A loop with small side chains gives a binder little to grip, and acidic and basic neighbors complicate the choice of charge. This site, on a DUF3630 domain-containing protein from Alteromonadaceae, posed both problems.

Target sequence: MQQLTTQSLTEALSLSDNGQLMINLPLPATPLAFTRLCEGLGKVFDQPPTELEWGADRAQARYLLPDMDLLLQAEWLCEAMWLTPSGYTQDYQNATEALQALLCRVANE

Starting minibinder, 80 residues: SRLSPAEREEMERLRGELAVLAPELEAVADDPAKSPAIRKLAEKTARVIKELLAMDRSGQFFLDYHRELVEKSRAIIAAN

The predicted pose of the binder on its target:
Amino acid sequence: MQQLTTQSLTEALSLSDNGQLMINLPLPATPLAFTRLCEGLGKVFDQPPTELEWGADRAQARYLLPDMDLLLQAEWLCEAMWLTPSGYTQDYQNATEALQALLCRVANE
Amino acid sequence: SRLSPAEREEMERLRGELAVLAPELEAVADDPAKSPAIRKLAEKTARVIKELLAMDRSGQFFLDYHRELVEKSRAIIAAN
């Protein structure tokens, strides 16, 4: 399945019940596949990924957006990938509001 | 980013804690009084700990990972 277009990546994003922005795609099988996913999402966010890390059961990348410092996180034990802000502007009351704004923004592009 | 001296000391402490928690998780994985779901989670978590401890990596990502894995391991051990 070929899922790395900007449209398909945007369509894979959804807010969960606990306020996390989930990436509903199969977890990458290799560090290279993870890097390619991060680069594809960089086009969605209009910022390149930075600080890519690959660990035992987790991987992470960072996106420095104008309004938030966004982490992409993957964990194979939980079979999940999600986005969470490590920081955001004072214009947002909480992380969920920042993620809602991000989702709305990328859906309208 | 590089860890501060205090963060490096914390990393070594967390690695020591994980070394103790891994066999405790293995005991949970073999405990017939625990649910199959908890036993499977304990087995997988112990395996992840061993893989992580075999790595000689540093930086904030790995420090946070060690912190969270200690918390997860203790929660699994406390679960019924």
């Amino acid at each position: 399945m070929q899922q790395l277009t900007t449209q398909s990546l945007t369509e894979a994003l959804s807010l969960s019940d606990n306020g996390q922005l989930m990436i509903n795609l199969p977890l990458p099988a290799t560090p290279l596949a993870f890097t390619r996913l991060c680069e594809g999402l960089g086009k969605v966010f209009d910022q390149p990924p930075t600080e890519l890390e690959w660990g035992a059961d987790r991987a992470q990348a960072r996106y420095l957006l104008p309004d938030m410092d966004l982490l992409l996180q993957a964990e194979w034990l939980c079979e999940a990938m999600w986005l969470t802000p490590s920081g955001y502007t004072q214009d947002y009351q909480n992380a969920t509001e920042a993620l809602q704004a991000l989702l709305c923004r990328v859906a309208n592009e | 980013s590089r860890l501060s001296p205090a963060e490096r000391e914390e990393m070594e402490r967390l690695r020591g804690e994980l070394a103790v928690l891994a066999p405790e998780l293995e005991a949970v994985a073999d405990d017939p009084a625990k649910s199959p779901a908890i036993r499977k989670l304990a087995e997988k978590t112990a395996r992840v700990i061993k893989e992580l401890l075999a790595m000689d990596r540093s930086g904030q990502f790995f420090l946070d990972y060690h912190r969270e894995l200690v918390e997860k391991s203790r929660a699994i051990i406390a679960a019924n």

The target's loop ran from Glu53 through Trp54, Gly55 and Ala56 to Asp57, then entered a strand at Arg58, Ala59 and Gln60. Its Glu75 and Leu77 lay nearby, and the binder faced them all with helices 2 and 3. All structures and outcomes here were computed predictions, untested by experiment. Each design was made from the best so far, called the parent.

## Design 1: position 65

Y65W, compared with the parent, was predicted to reduce affinity sharply. The binder's Tyr65, in helix 3, had packed against the target's Asp57 and Arg58 and hydrogen-bonded to the Asp57 backbone. Tryptophan is bulkier and lacks the hydroxyl, and either difference may explain why no reliable binding arrangement emerged.

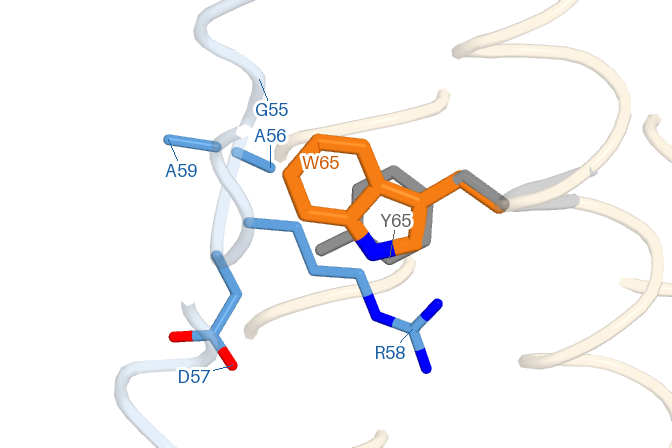
Y65W overlaid on the parent's pose near target Gly55 to Ala59, with the old side chain gray, the new one orange and target residues blue. Here and below, any dashes link polar atoms that lie close in one sampled model; the text goes by what most predictions agree on, which may be fewer bonds.

## Design 2: along helix 2

Judged against the parent, V48Q, L52V and M55Y conferred greatly diminished predicted binding. The binder's Val48 had rested on target Asp57, Leu52 had grazed Ala56, and Met55 had covered Gly55 and Ala56. Changing polarity and shape together left the complex uncertain, with no single mutation to blame.

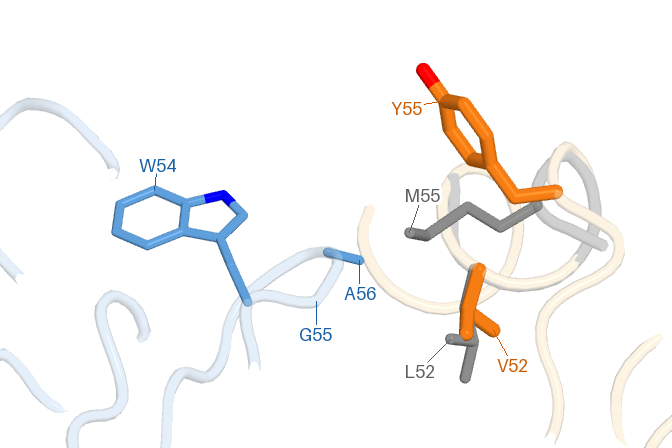
M55Y and L52V overlaid on the parent's pose beside target Trp54, Gly55 and Ala56.

## Design 3: arginines

The binder bearing G59R, Y65R and K72R was predicted to stick far worse than the parent. Its loop residue Gly59 had made no lasting contact, while Lys72 in helix 3 had formed a salt bridge with target Glu75, close to Arg58. Added positive charge may have been repelled by Arg58, but the placement was too doubtful to tell.

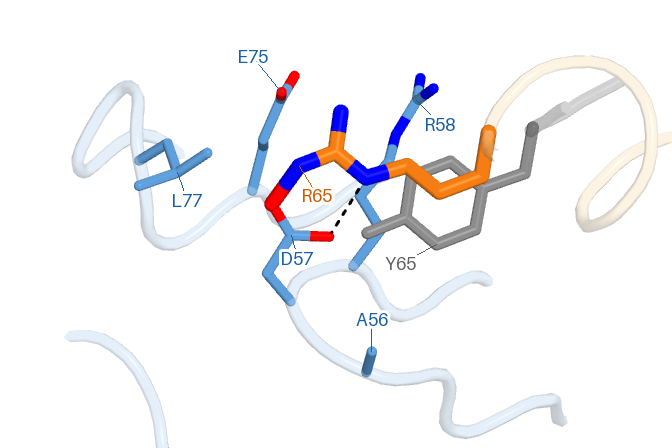
Y65R with target Ala56, Asp57, Arg58, Glu75 and Leu77.

## Design 4: polar replacements

M55N, F61H and Y65D were expected to reduce affinity greatly. The binder's Phe61, in helix 3, had lain across target Glu53, Arg58, Ala59 and Gln60. Smaller, more polar residues at all three positions probably sacrificed packing, and no convincing complex was found.

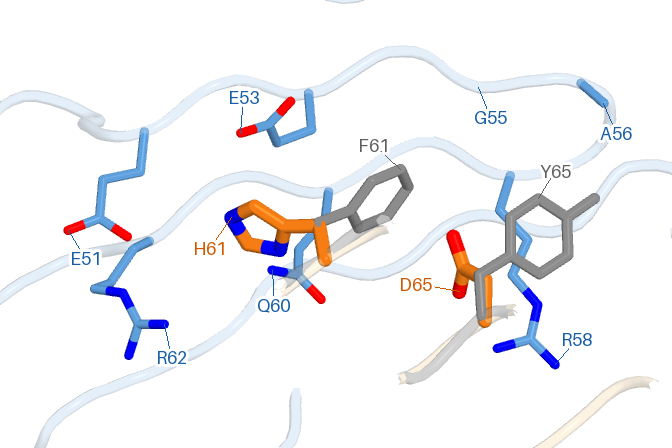
F61H and Y65D overlaid on the parent's pose, amid target residues including Glu53, Gly55, Arg58 and Gln60.

## Design 5: positions 48, 51 and 68

Against the parent, V48A, E51P and E68W conferred much weaker computed binding. The binder's Glu51 had touched target Ala56, and Glu68 had formed a salt bridge with Arg58. Proline tends to disrupt helices, tryptophan cannot form that bridge, and alanine offers less surface than valine. Any of these might have unsettled the pose.

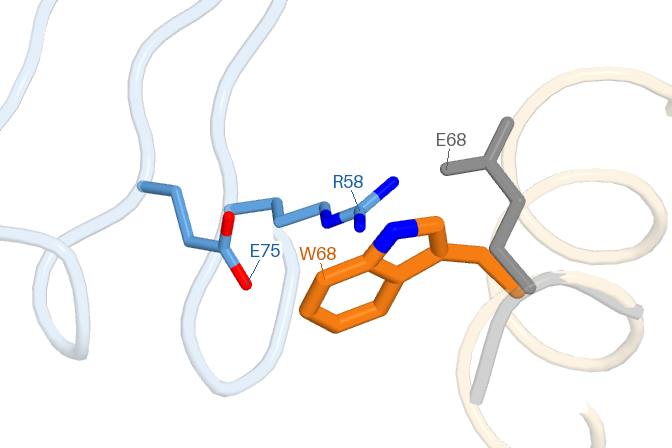
E68W overlaid on the parent's pose near target Arg58 and Glu75.

## Design 6: position 52

With L52F, the binder was predicted to stick worse than the parent. Leu52 had only brushed target Ala56, yet a larger ring yielded no dependable pose. A light contact need not mean there is room to fill.

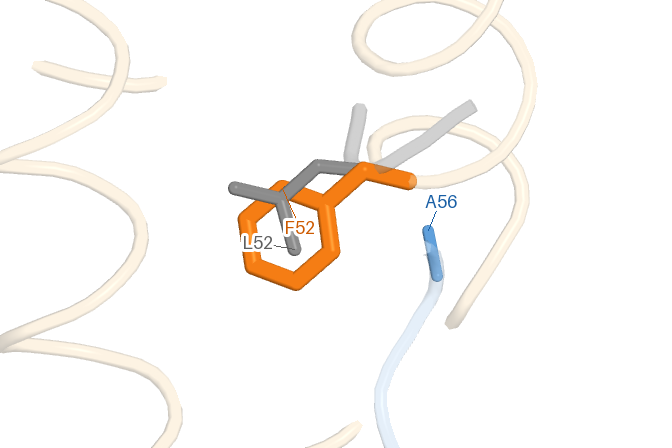
L52F beside target Ala56.

## Design 7: positions 51 and 72

E51Y with K72H was predicted to lower affinity substantially. Tyrosine replaced the acid beside target Ala56, while histidine, short and mostly neutral, would be a poor substitute in the salt bridge to Glu75. The model could not place this binder reliably, so the cause stayed open.

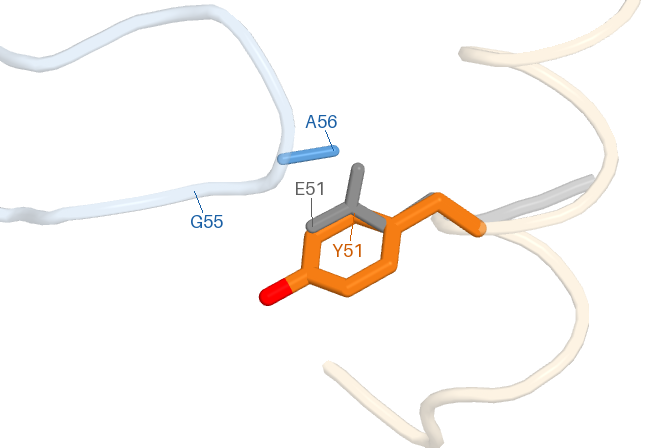
E51Y overlaid on the parent's pose near target Gly55 and Ala56.

## Design 8: position 62

Judged against the parent, F62I conferred diminished predicted binding, with an unresolved pose. The binder's Phe62, in helix 3, had packed on target Gly55. Glycine leaves backbone exposed, which a flat ring may cover better than branched isoleucine.

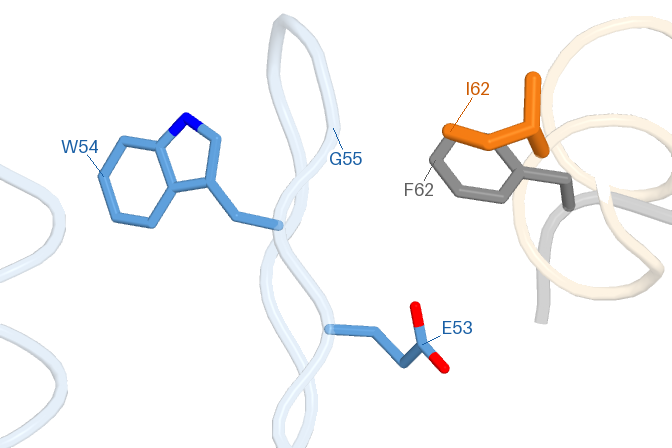
F62I near target Glu53, Trp54 and Gly55.

## Design 9: along helix 3

The binder bearing F61L, F62L and K72F was expected to stick worse than the parent. It lost both rings facing the target's loop and strand, along with the charge that paired with Glu75. No trustworthy arrangement emerged, suggesting that hydrophobicity alone was insufficient.

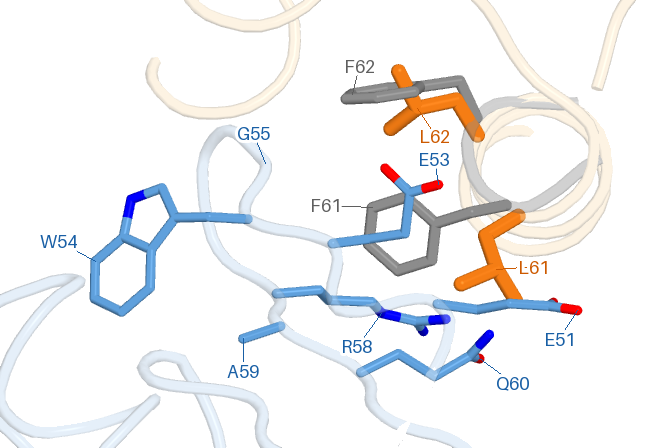
F61L and F62L overlaid on the parent's pose, facing target residues including Glu53, Gly55, Arg58 and Gln60.

## Design 10: positions 38, 47 and 68

I38T, R47K and E68D, compared with the parent, were predicted to enhance affinity. Positions 38 and 47, in helix 2, made no steady target contact before or after. Asp68 kept the packing and salt bridge that Glu68 had made with target Arg58, so the contacts did not explain the gain. This design became the parent.

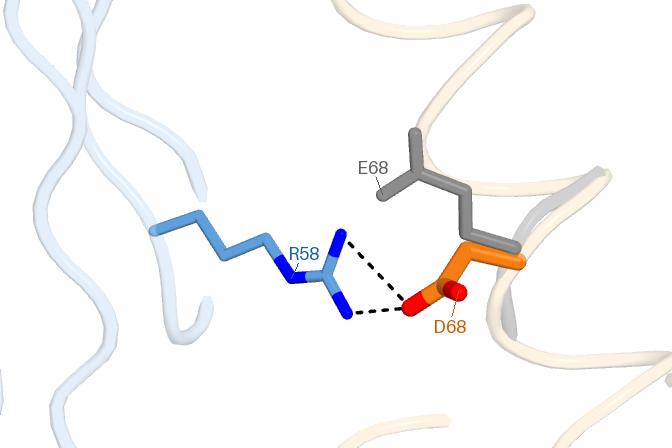
E68D beside target Arg58.

## Design 11: positions 61 and 62

Against the new parent, F61Y and F62A conferred a large drop in predicted binding and left the pose in doubt. Alanine removed the ring over target Gly55, while tyrosine added a hydroxyl to the ring spanning Glu53 and the strand. The loss echoed F62I, although F61Y may also have contributed.

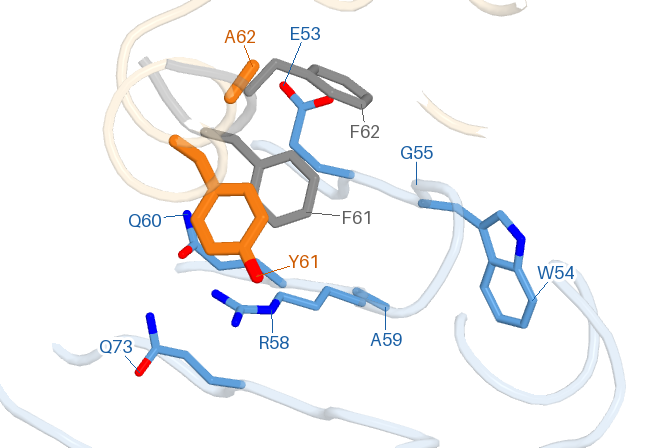
F61Y and F62A overlaid on the parent's pose, near target Glu53 to Gly55, Arg58 to Gln60, and Gln73.

## Design 12: position 30

The binder bearing D30G was predicted to stick about as well as the parent. This helix 1 position had no lasting target contact with either residue. The mutation was not kept.

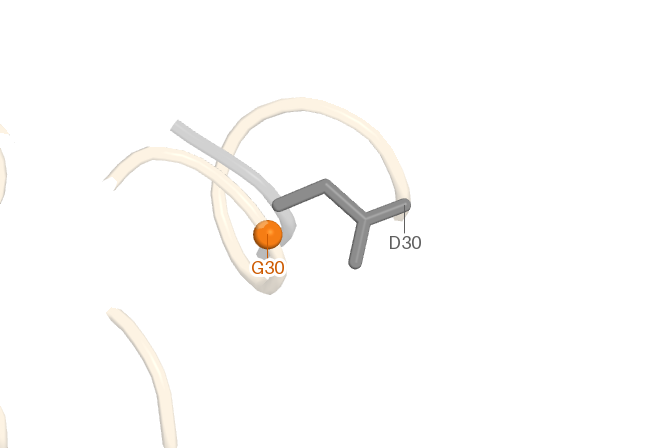
D30G, with no target residue close enough to be drawn.

## Design 13: position 51

E51K was predicted to reduce affinity relative to the parent. Lysine still packed on target Ala56, so no lost contact accounted for this. The charge reversal may have mattered, perhaps at longer range or within the binder.

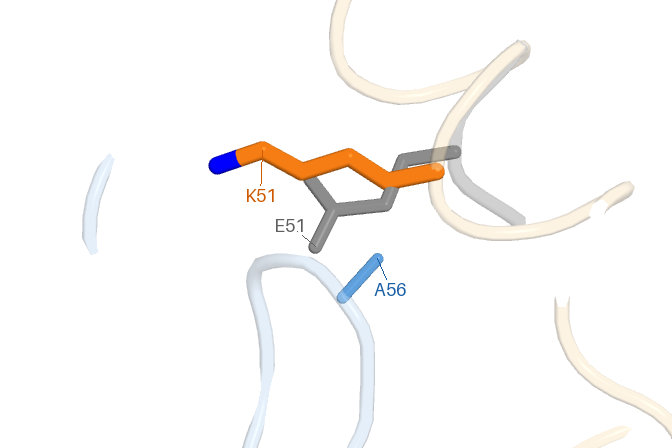
E51K beside target Ala56.

## Design 14: position 65

Judged against the parent, Y65E conferred greatly improved predicted binding. Where tyrosine had hydrogen-bonded to the backbone of target Asp57, glutamate bonded to the backbone of Ala56, Asp57 and Arg58, and packed against Gly55, Ala56 and Arg58. A carboxylate can accept hydrogen bonds from successive backbone NH groups, which probably suited this loop.

The binder's Val48 and Leu52 also settled onto target Ala56, and Phe61 onto Gly55, while Lys44 lost its contact with Leu77. The earlier Y65D had also offered a carboxylate, but on a shorter side chain and alongside other mutations. Y65E was carried forward.

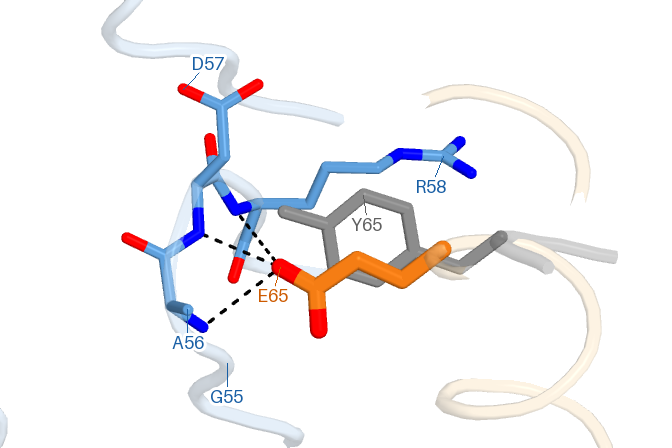
Y65E with target Gly55, Ala56, Asp57 and Arg58.

## Design 15: positions 11 and 45

The binder bearing M11E and T45V was predicted to stick better than the parent. Position 11, in helix 1, stayed clear of the target. Thr45, in helix 2, had packed on target Leu77, and valine kept that contact while trading a hydroxyl for a methyl. The binder's Lys72 now reached Leu77 too. A more hydrophobic partner plausibly suited the leucine, though neither mutation was tried alone. Both entered the parent.

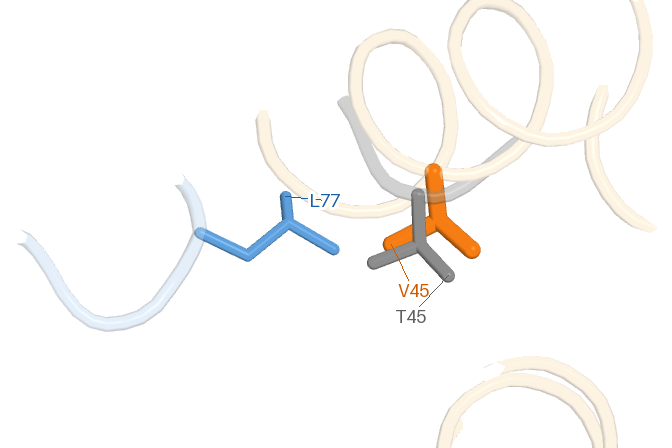
T45V beside target Leu77.

## Design 16: positions 48, 65 and 72

V48F, E65D and K72E were expected to reduce affinity severely, and gave no credible complex. Phenylalanine may have crowded target Ala56 and Asp57, aspartate may have fallen short of the loop backbone, and glutamate would repel Glu75 where lysine had paired with it. These effects could not be separated.

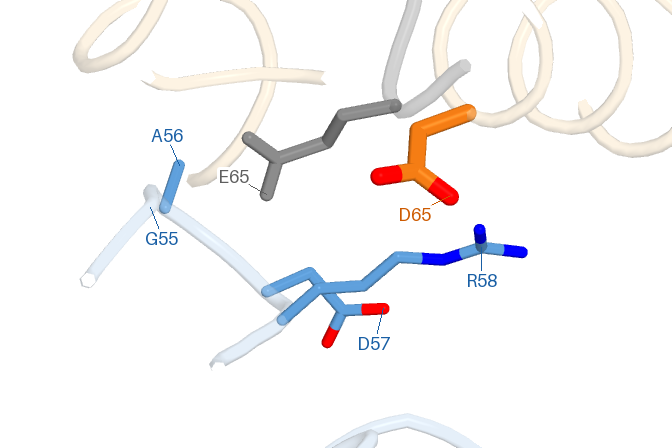
E65D overlaid on the parent's pose near target Gly55 to Arg58.

## Design 17: positions 51, 61 and 72

Against the parent, E51Y, F61W and K72R conferred far poorer computed binding. The binder's Tyr51 kept the contact with target Ala56 and added a hydrogen bond to Trp54, while Trp61 touched the same residues as phenylalanine. Arg72 stayed on Leu77 but lost the salt bridge to Glu75. That loss may have outweighed both the new bond and the relief of like-charge pairings, binder position 72 with Arg58 and binder Asp68 with Glu75.

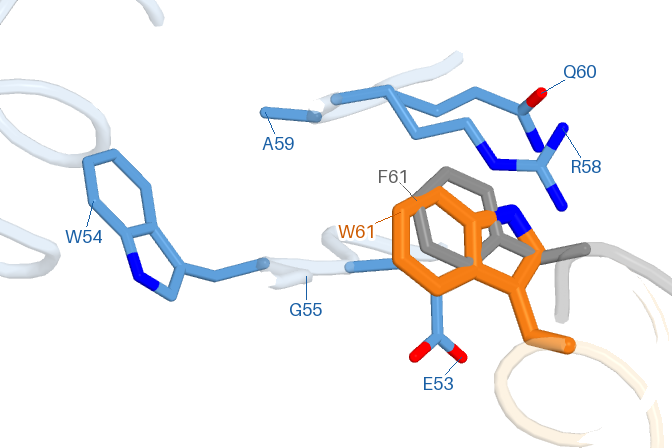
F61W against target Glu53 to Gly55 and Arg58 to Gln60.

## Design 18: position 51

With E51D, the binder was predicted to stick about as well as the parent. The shorter acid only skimmed target Ala56, suggesting, together with E51K, that charge mattered more here than packing. The parent was retained.

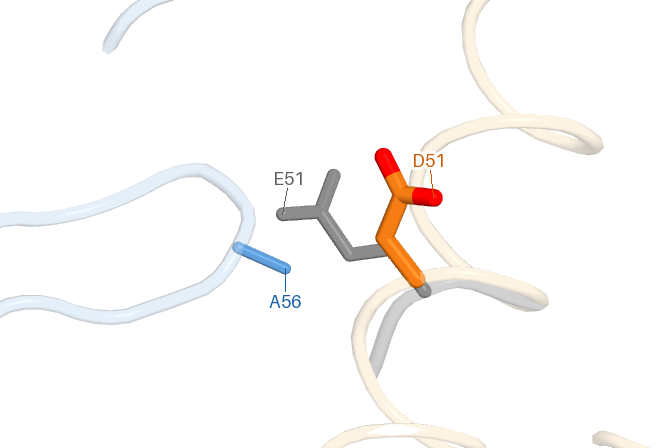
E51D beside target Ala56.

## What the predictions favored

Design 15 was the best overall, carrying M11E, I38T, T45V, R47K, Y65E and E68D. Its interface was modelled with confidence, and its predicted binding far exceeded that of the starting design.

Final sequence: SRLSPAEREEEERLRGELAVLAPELEAVADDPAKSPATRKLAEKVAKVIKELLAMDRSGQFFLDEHRDLVEKSRAIIAAN

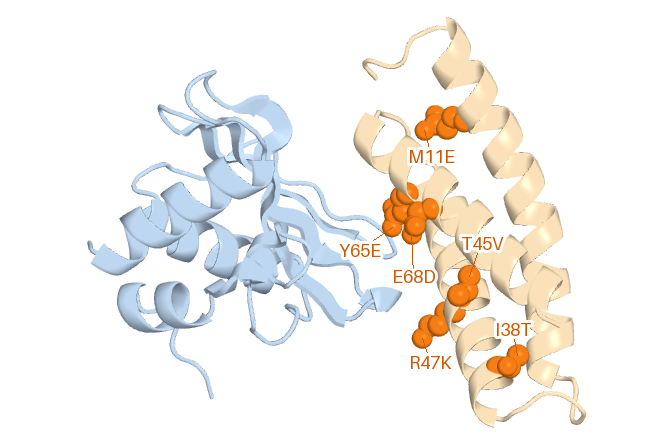
The final complex, with the target pale blue, the binder pale orange and side chains that differ from the start as orange spheres.

Above all, the predictions favored glutamate at binder position 65, hydrogen-bonded to the target backbone from Ala56 to Arg58. Around it they favored phenylalanine at 61, spanning loop and strand, and at 62, although that ring made no steady contact in the final model. Nonpolar Val48, Leu52 and Met55 covered the target's loop, and Val45 met Leu77. The preferred charges were an acid at 51, an acid at 68 for target Arg58, and lysine at 72 for Glu75.

The predictions argued against tryptophan at 65, phenylalanine at 52, isoleucine at 62 and lysine at 51, each tried alone. They also disfavored shortening Glu65 or replacing Phe61 or Lys72, though that evidence came only from combined mutations.